# Fitting a nanobody to Salmonella YaaI

This site on YaaI, a UPF0412 protein from Salmonella typhimurium, poses a problem of mixed chemistry. Greasy side chains sit beside lysines and arginines, so a binder must cover nonpolar surface while accommodating positive charge.

Target sequence: NDHKILGVIAMPRNETNDLTLKIPVCRIVKRIQLTADHGDIELSGASVYFKTARSASQSLNVPSSIKEGQTTGWININSDNDNKRCVSKITFSGHTVNSSDMARLKVIGDD

Starting nanobody: QVQLVESGGGLVQAGGSLRLSCAASGFTFSIIWMGWYRQAPGKQRELVAAIHDDGDTAYADFVKGRFTISRGNAKNTVYLQMNSLSVEDTAVYYCATLIVNYRDAGNKIYWGQGTQVTVSS

Structure prediction before any mutation:
Amino acid sequence: NDHKILGVIAMPRNETNDLTLKIPVCRIVKRIQLTADHGDIELSGASVYFKTARSASQSLNVPSSIKEGQTTGWININSDNDNKRCVSKITFSGHTVNSSDMARLKVIGDD
Amino acid sequence: QVQLVESGGGLVQAGGSLRLSCAASGFTFSIIWMGWYRQAPGKQRELVAAIHDDGDTAYADFVKGRFTISRGNAKNTVYLQMNSLSVEDTAVYYCATLIVNYRDAGNKIYWGQGTQVTVSS
């Protein structure tokens, strides 16, 4: 299976808006999963951004809480099925709970 | 601190070949991808080729099968084999990498100092 690690970001313990996961070599993925490690993560929002200007961003339906060691279900990237768009970054708003350090949000894609 | 050291640039006749190397050091974190960008005088820096930690590769359209990116056994080294070079390939070639850094919010891209490639006719 062609699961791809798109990136790992550290979530601050203070609520942070639009924390950016950069994907400098854009990737075509149809859906993502999120994994929390080194603490729990509370999310208030997420958006995916595409290389093309026509559809610059899209809000993602992410769970509000991810416990340490959990992986979310697949979260679909709403795109034109005939015109798959190349993801160039993903932003997350939220924070770390139940950790003295920043929890790590791993983002896994599937094409 | 993260360092990227490029090598392999130089002067080559059109139709010739060069092999660029880049070694990353000074980190304790995993590399997500490594790649090469280039910048010709008066132009913006542009992607040439990249390789992800799972082996996926990407190439700019202008490469047209002439270049091949690969990783070394240590996974902190990337190579760019450049064949069938033309004058239009003359540029400074920069190594770039995306490293997971658990101490900084988000992720971070690191750049090398660049290596000159000059193709003469």

All structures and outcomes here are model predictions, and experiments might disagree. Each mutant is compared with the template, the best design so far. Mutations are always in the binder, whose binding loops are CDR1, CDR2 and CDR3. Numbering is sequential along each chain.

1. A58 in CDR2 rests on target V25, and I109 in CDR3 grazes target K22. Would swapping in A58K and I109L be an upgrade for binding? Prediction: no, a downgrade. The mutant has no reliable placement, so contacts cannot explain why. The template stays.

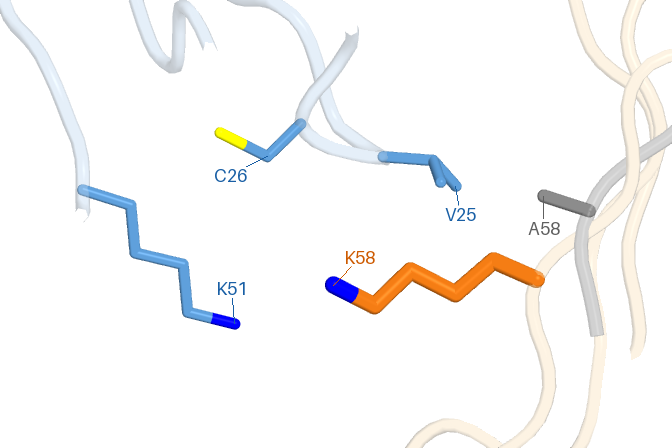
A58K with target V25, C26 and K51 (old side chain gray, new orange, target blue). Only one of the repeated predictions is pictured each time, with dashes for its possible hydrogen bonds; only those that persist from model to model count as bonds in the text.

2. H52 in CDR2 hydrogen-bonds to the target's R27 and I5 backbone. In CDR3, Y102 lies against target R104, while D104 brushes target A10 and M102. Do H52F, Y102F and D104R make a better binder? Prediction: yes, a far better one, and the new template. The binder shifts, setting F52 against target V25 and R27, and F102 against target I5, V8 and K106. Binder R104 only skims target R104. Nonpolar packing plausibly helps, though no single mutation can take the credit.

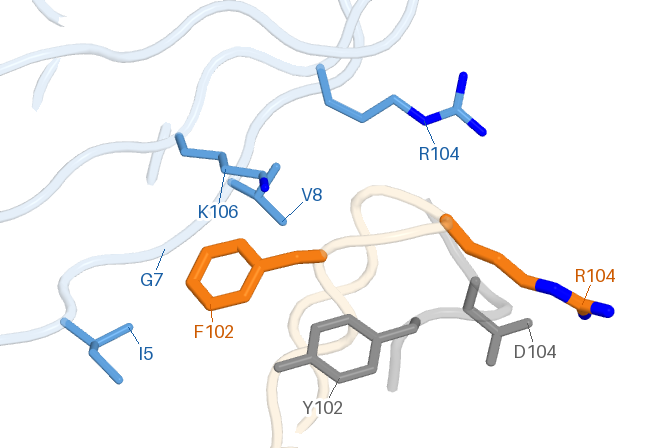
Y102F and D104R with target I5, G7, V8, R104 and K106, the old binder overlaid on the new pose.

3. S30 in CDR1 has no steady contact, A58 grazes target V25, and L98 in CDR3 grazes target P24. Are S30G, A58N and L98T together affinity-enhancing or affinity-reducing? Prediction: probably reducing, so the template stays. N58 meets the target's V25 and hydrogen-bonds to its C26 backbone, but packing lost at binder A105 and I109 may outweigh that.

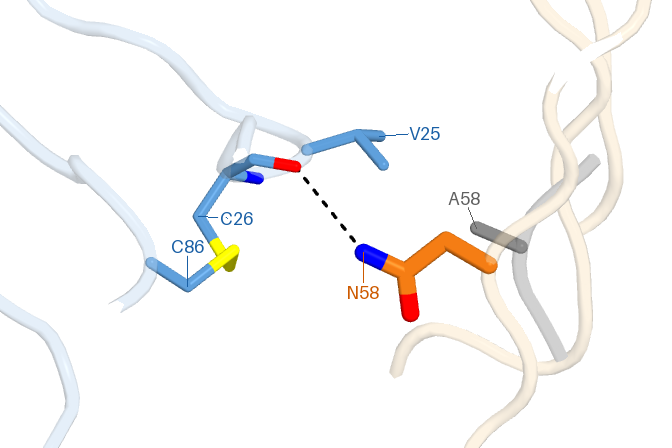
A58N with target V25, C26 and C86.

4. F29 in CDR1 lacks a steady partner, L98 skims target P24, and F102 covers target I5, V8 and K106. Does the F29S, L98G, F102Y mutant bind less or more avidly? Prediction: far less avidly, and it is dropped. No dependable pose emerges. Removing two large side chains might loosen the loops.

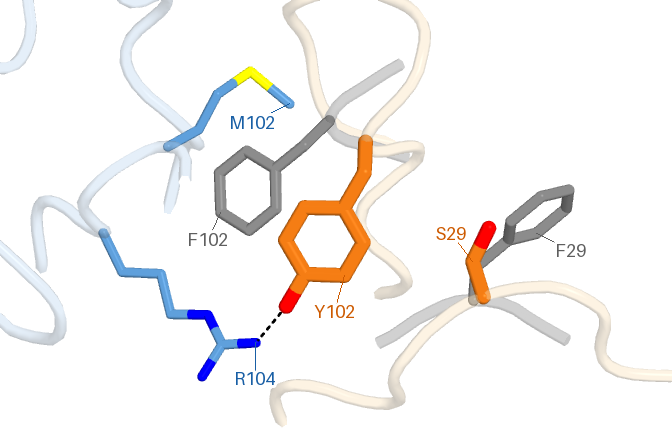
F102Y and F29S with target M102 and R104, the old binder overlaid on the new pose.

5. L98 only just reaches target P24. Would L98T alone be an upgrade? Prediction: yes, an upgrade, and it joins the template. In a shifted pose, T98 and binder W33 both settle on target P24, and binder V100 reaches target I9. The shorter side chain may permit a closer fit.

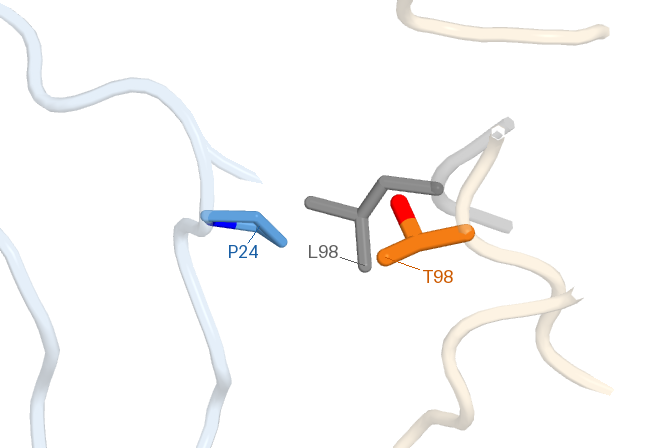
L98T with target P24, the old binder overlaid on the new pose.

6. F52 sits on target V25 and R27. N107 in CDR3 touches target I9, L21 and K22, hydrogen-bonding to the K22 backbone. Is the F52W, N107Q version a better binder? Prediction: no, a far poorer one, and it is discarded. W52 adds target I23, Q107 loses target I9 and a backbone hydrogen bond, and other packing on target P24 and V25 thins. The longer glutamine may misalign CDR3, though it is not tested alone.

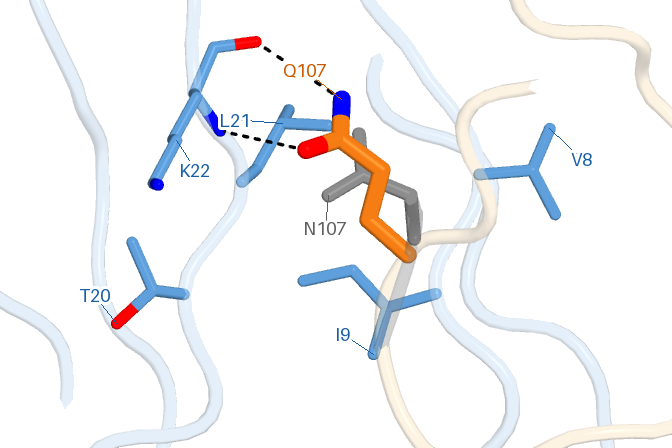
N107Q with target V8, I9, T20, L21 and K22.

7. I32 in CDR1 contacts target I5 and G7, F52 covers target V25 and R27, and D54 in CDR2 forms a salt bridge with that arginine. Should I32Y, F52R and D54Y enhance or reduce affinity? Prediction: reduce it sharply, so the template stands. The pose is uncertain, but adding a positive charge and removing an acid near target R27 could cause repulsion.

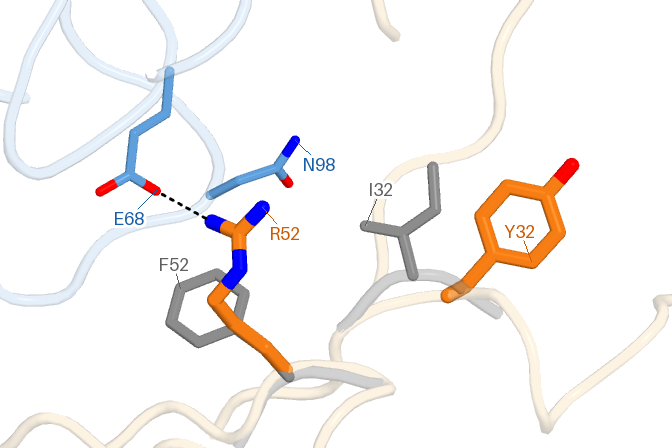
F52R and I32Y with target E68 and N98, the old binder overlaid on the new pose.

8. F52 lies against target V25 and R27, and I109 against target K22 and P24. With F52D and I109V, is binding less or more avid? Prediction: far less avid, and neither is kept. V109 retains both partners, but the binder moves and D52 pairs with target K106. That salt bridge seems a poor substitute for aromatic packing.

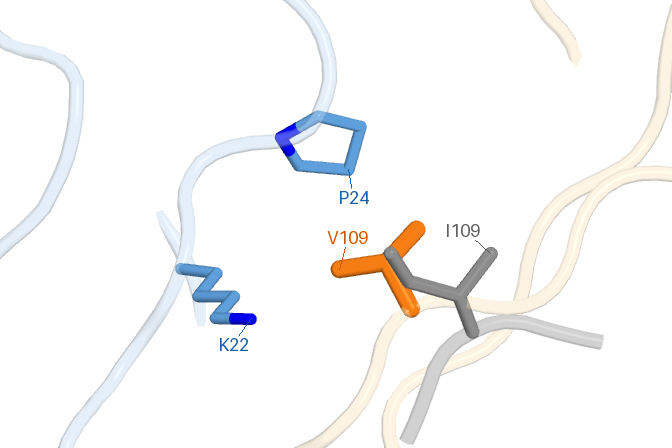
I109V with target K22 and P24.

9. T98 rests on target P24, and G106 in CDR3 shares a backbone hydrogen bond with target A10. Would T98L plus G106S be an upgrade? Prediction: yes, a slight one, and both enter the template. L98 and S106 merely brush target P24 and V8, respectively. The gain may come from a shifted pose that joins binder D54 to target K4 and binder F102 to target I5. Since threonine earlier beat leucine, S106 may be responsible, but it is not isolated.

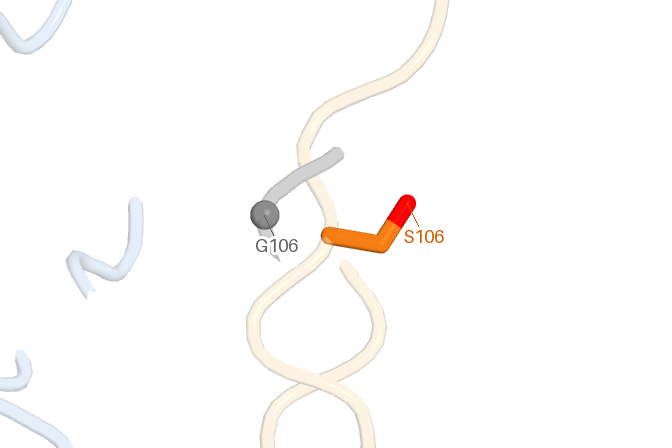
G106S, with the old binder overlaid on the new pose.

10. S30 now grazes target I5, and A58 grazes target V25. Do S30G and A58K make a better binder? Prediction: no, mutant and template are on par, so the template stays. K58 lies on the target's V25 and hydrogen-bonds to its C26 backbone. Binder D54 and D56 lose their salt bridges to target K4, perhaps cancelling the benefit.

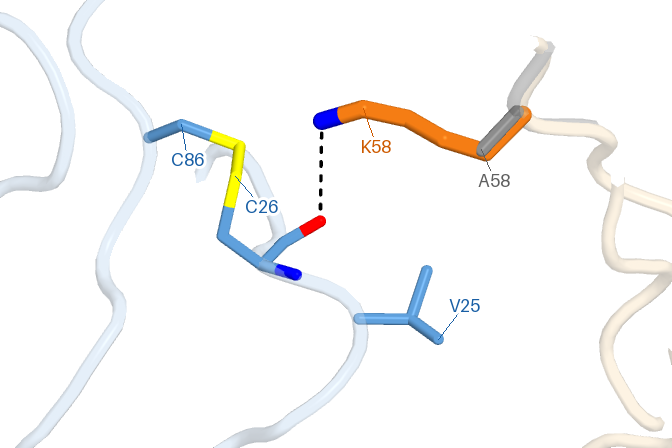
A58K with target V25, C26 and C86.

11. I32 leans on target I5, and F52 on target V25 and R27. Is I32F with F52Q affinity-enhancing or affinity-reducing? Prediction: strongly reducing, and the pair is dropped. Without a trustworthy pose, crowding at 32 and lost ring packing at 52 remain guesses.

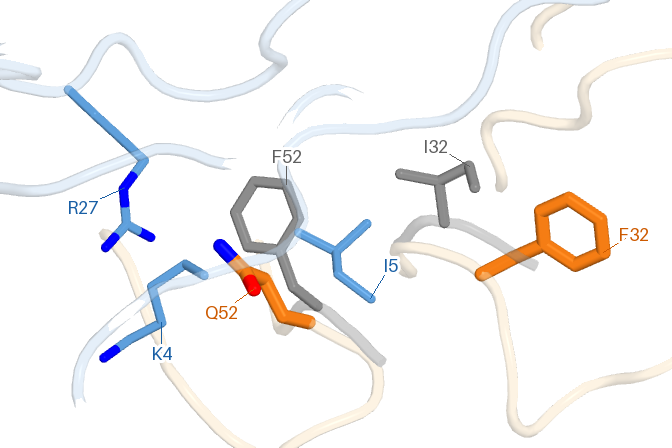
F52Q and I32F with target K4, I5 and R27, the old binder overlaid on the new pose.

12. S30 and A58 lightly touch target I5 and V25, respectively, while I99 in CDR3 makes no lasting contact. Does the S30G, A58N, I99E mutant bind less or more avidly? Prediction: about equally avidly, leaving the template unchanged. G30 and E99 find no steady partner. N58 again engages target V25 and the C26 backbone, possibly offset by binder V100 leaving target V8.

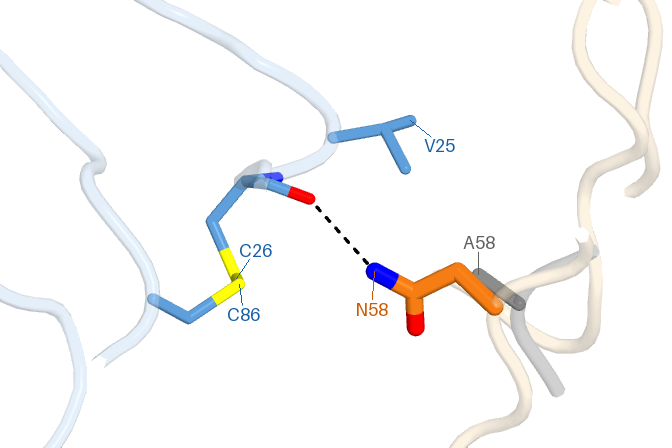
A58N with target V25, C26 and C86.

13. F52 covers target V25 and R27, F102 covers target I5, V8 and K106, and A105 in CDR3 nestles against target V8, A10 and R104. Would H52's return through F52H, along with F102Y and A105L, be an upgrade? Prediction: no, a large downgrade, and none is kept. The binder cannot be placed reliably. More polar rings may suit these patches poorly, or leucine may be too bulky.

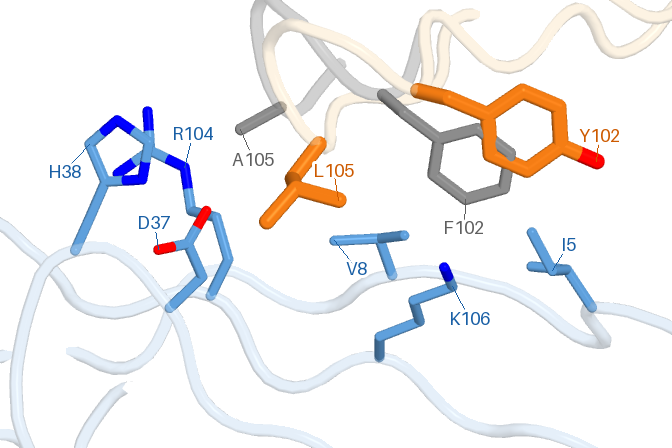
A105L and F102Y with target I5, V8, D37, H38, R104 and K106, the old binder overlaid on the new pose.

14. D56 in CDR2 forms salt bridges with target K4 and R27, near the like-charged target D111. In CDR3, R103 hydrogen-bonds through its backbone to target R104, and N107 bonds to the target's V8 backbone. Do D56Q, R103Y and N107T make a better binder? Prediction: no, a far poorer one, so the template holds. Y103 and T107 preserve those hydrogen bonds, but Q56 loses steady contact. The missing salt bridges are a plausible cause, though packing on target I5 also fades.

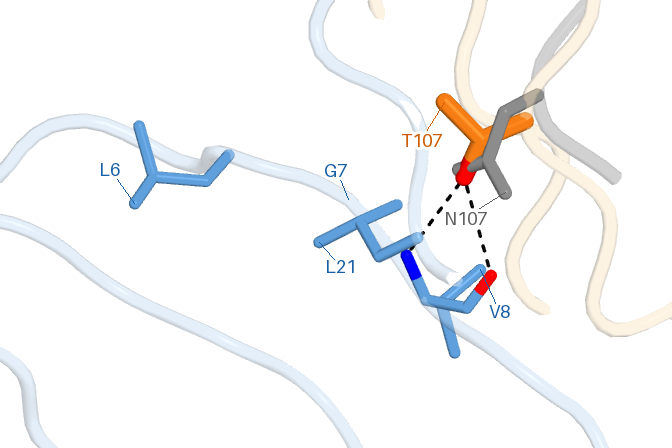
N107T with target L6, G7, V8 and L21.

15. F52 rests on target V25 and R27. Is F52W alone affinity-enhancing or affinity-reducing? Prediction: neither, so phenylalanine stays. W52 covers the same residues, suggesting that either ring fits. This points toward N107Q as the problem in mutant 6, although that template was different.

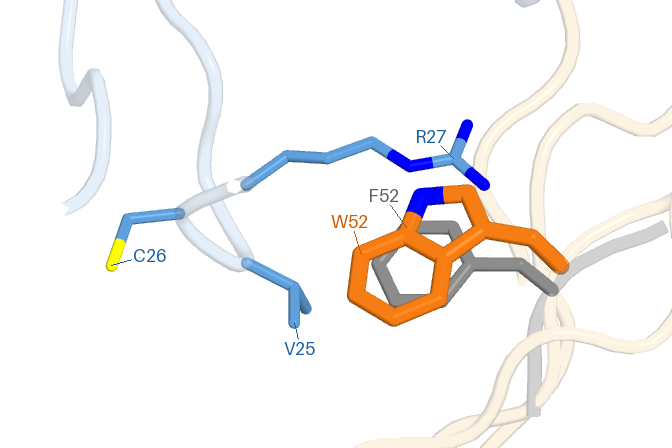
F52W with target V25, C26 and R27.

The best design overall is mutant 9, predicted to bind far better than the start. It carries H52F, Y102F, D104R and G106S, with position 98 back to leucine.

Final sequence: QVQLVESGGGLVQAGGSLRLSCAASGFTFSIIWMGWYRQAPGKQRELVAAIFDDGDTAYADFVKGRFTISRGNAKNTVYLQMNSLSVEDTAVYYCATLIVNFRRASNKIYWGQGTQVTVSS

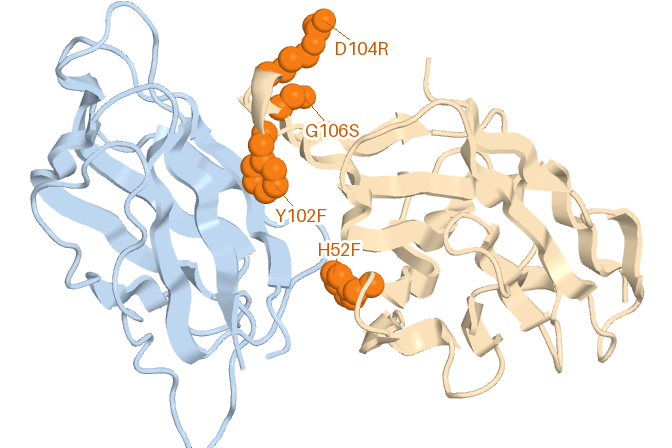
The final complex, with the target pale blue, the binder pale orange and side chains that differ from the start as orange spheres.

For this target, the predictions favor two nonpolar anchors on the binder: phenylalanine or tryptophan at 52 against target V25 and R27, and phenylalanine at 102 against target I5, V8 and K106. Such rings can cover both greasy side chains and the hydrocarbon stems of basic ones. Binder aspartates 54 and 56 answer the charges of target K4 and R27. Binder I32, W33, V100, A105 and I109 extend the packing, while N107 hydrogen-bonds to the target's backbone.

The predictions disfavor polar or charged residues at binder 52, tyrosine at 102, removing either aspartate and replacing N107, although all of these are tested only alongside other mutations. Mutants that add a hydrogen bond at 58 show no predicted net gain, so a new contact is best weighed against what the rest of the interface gives up.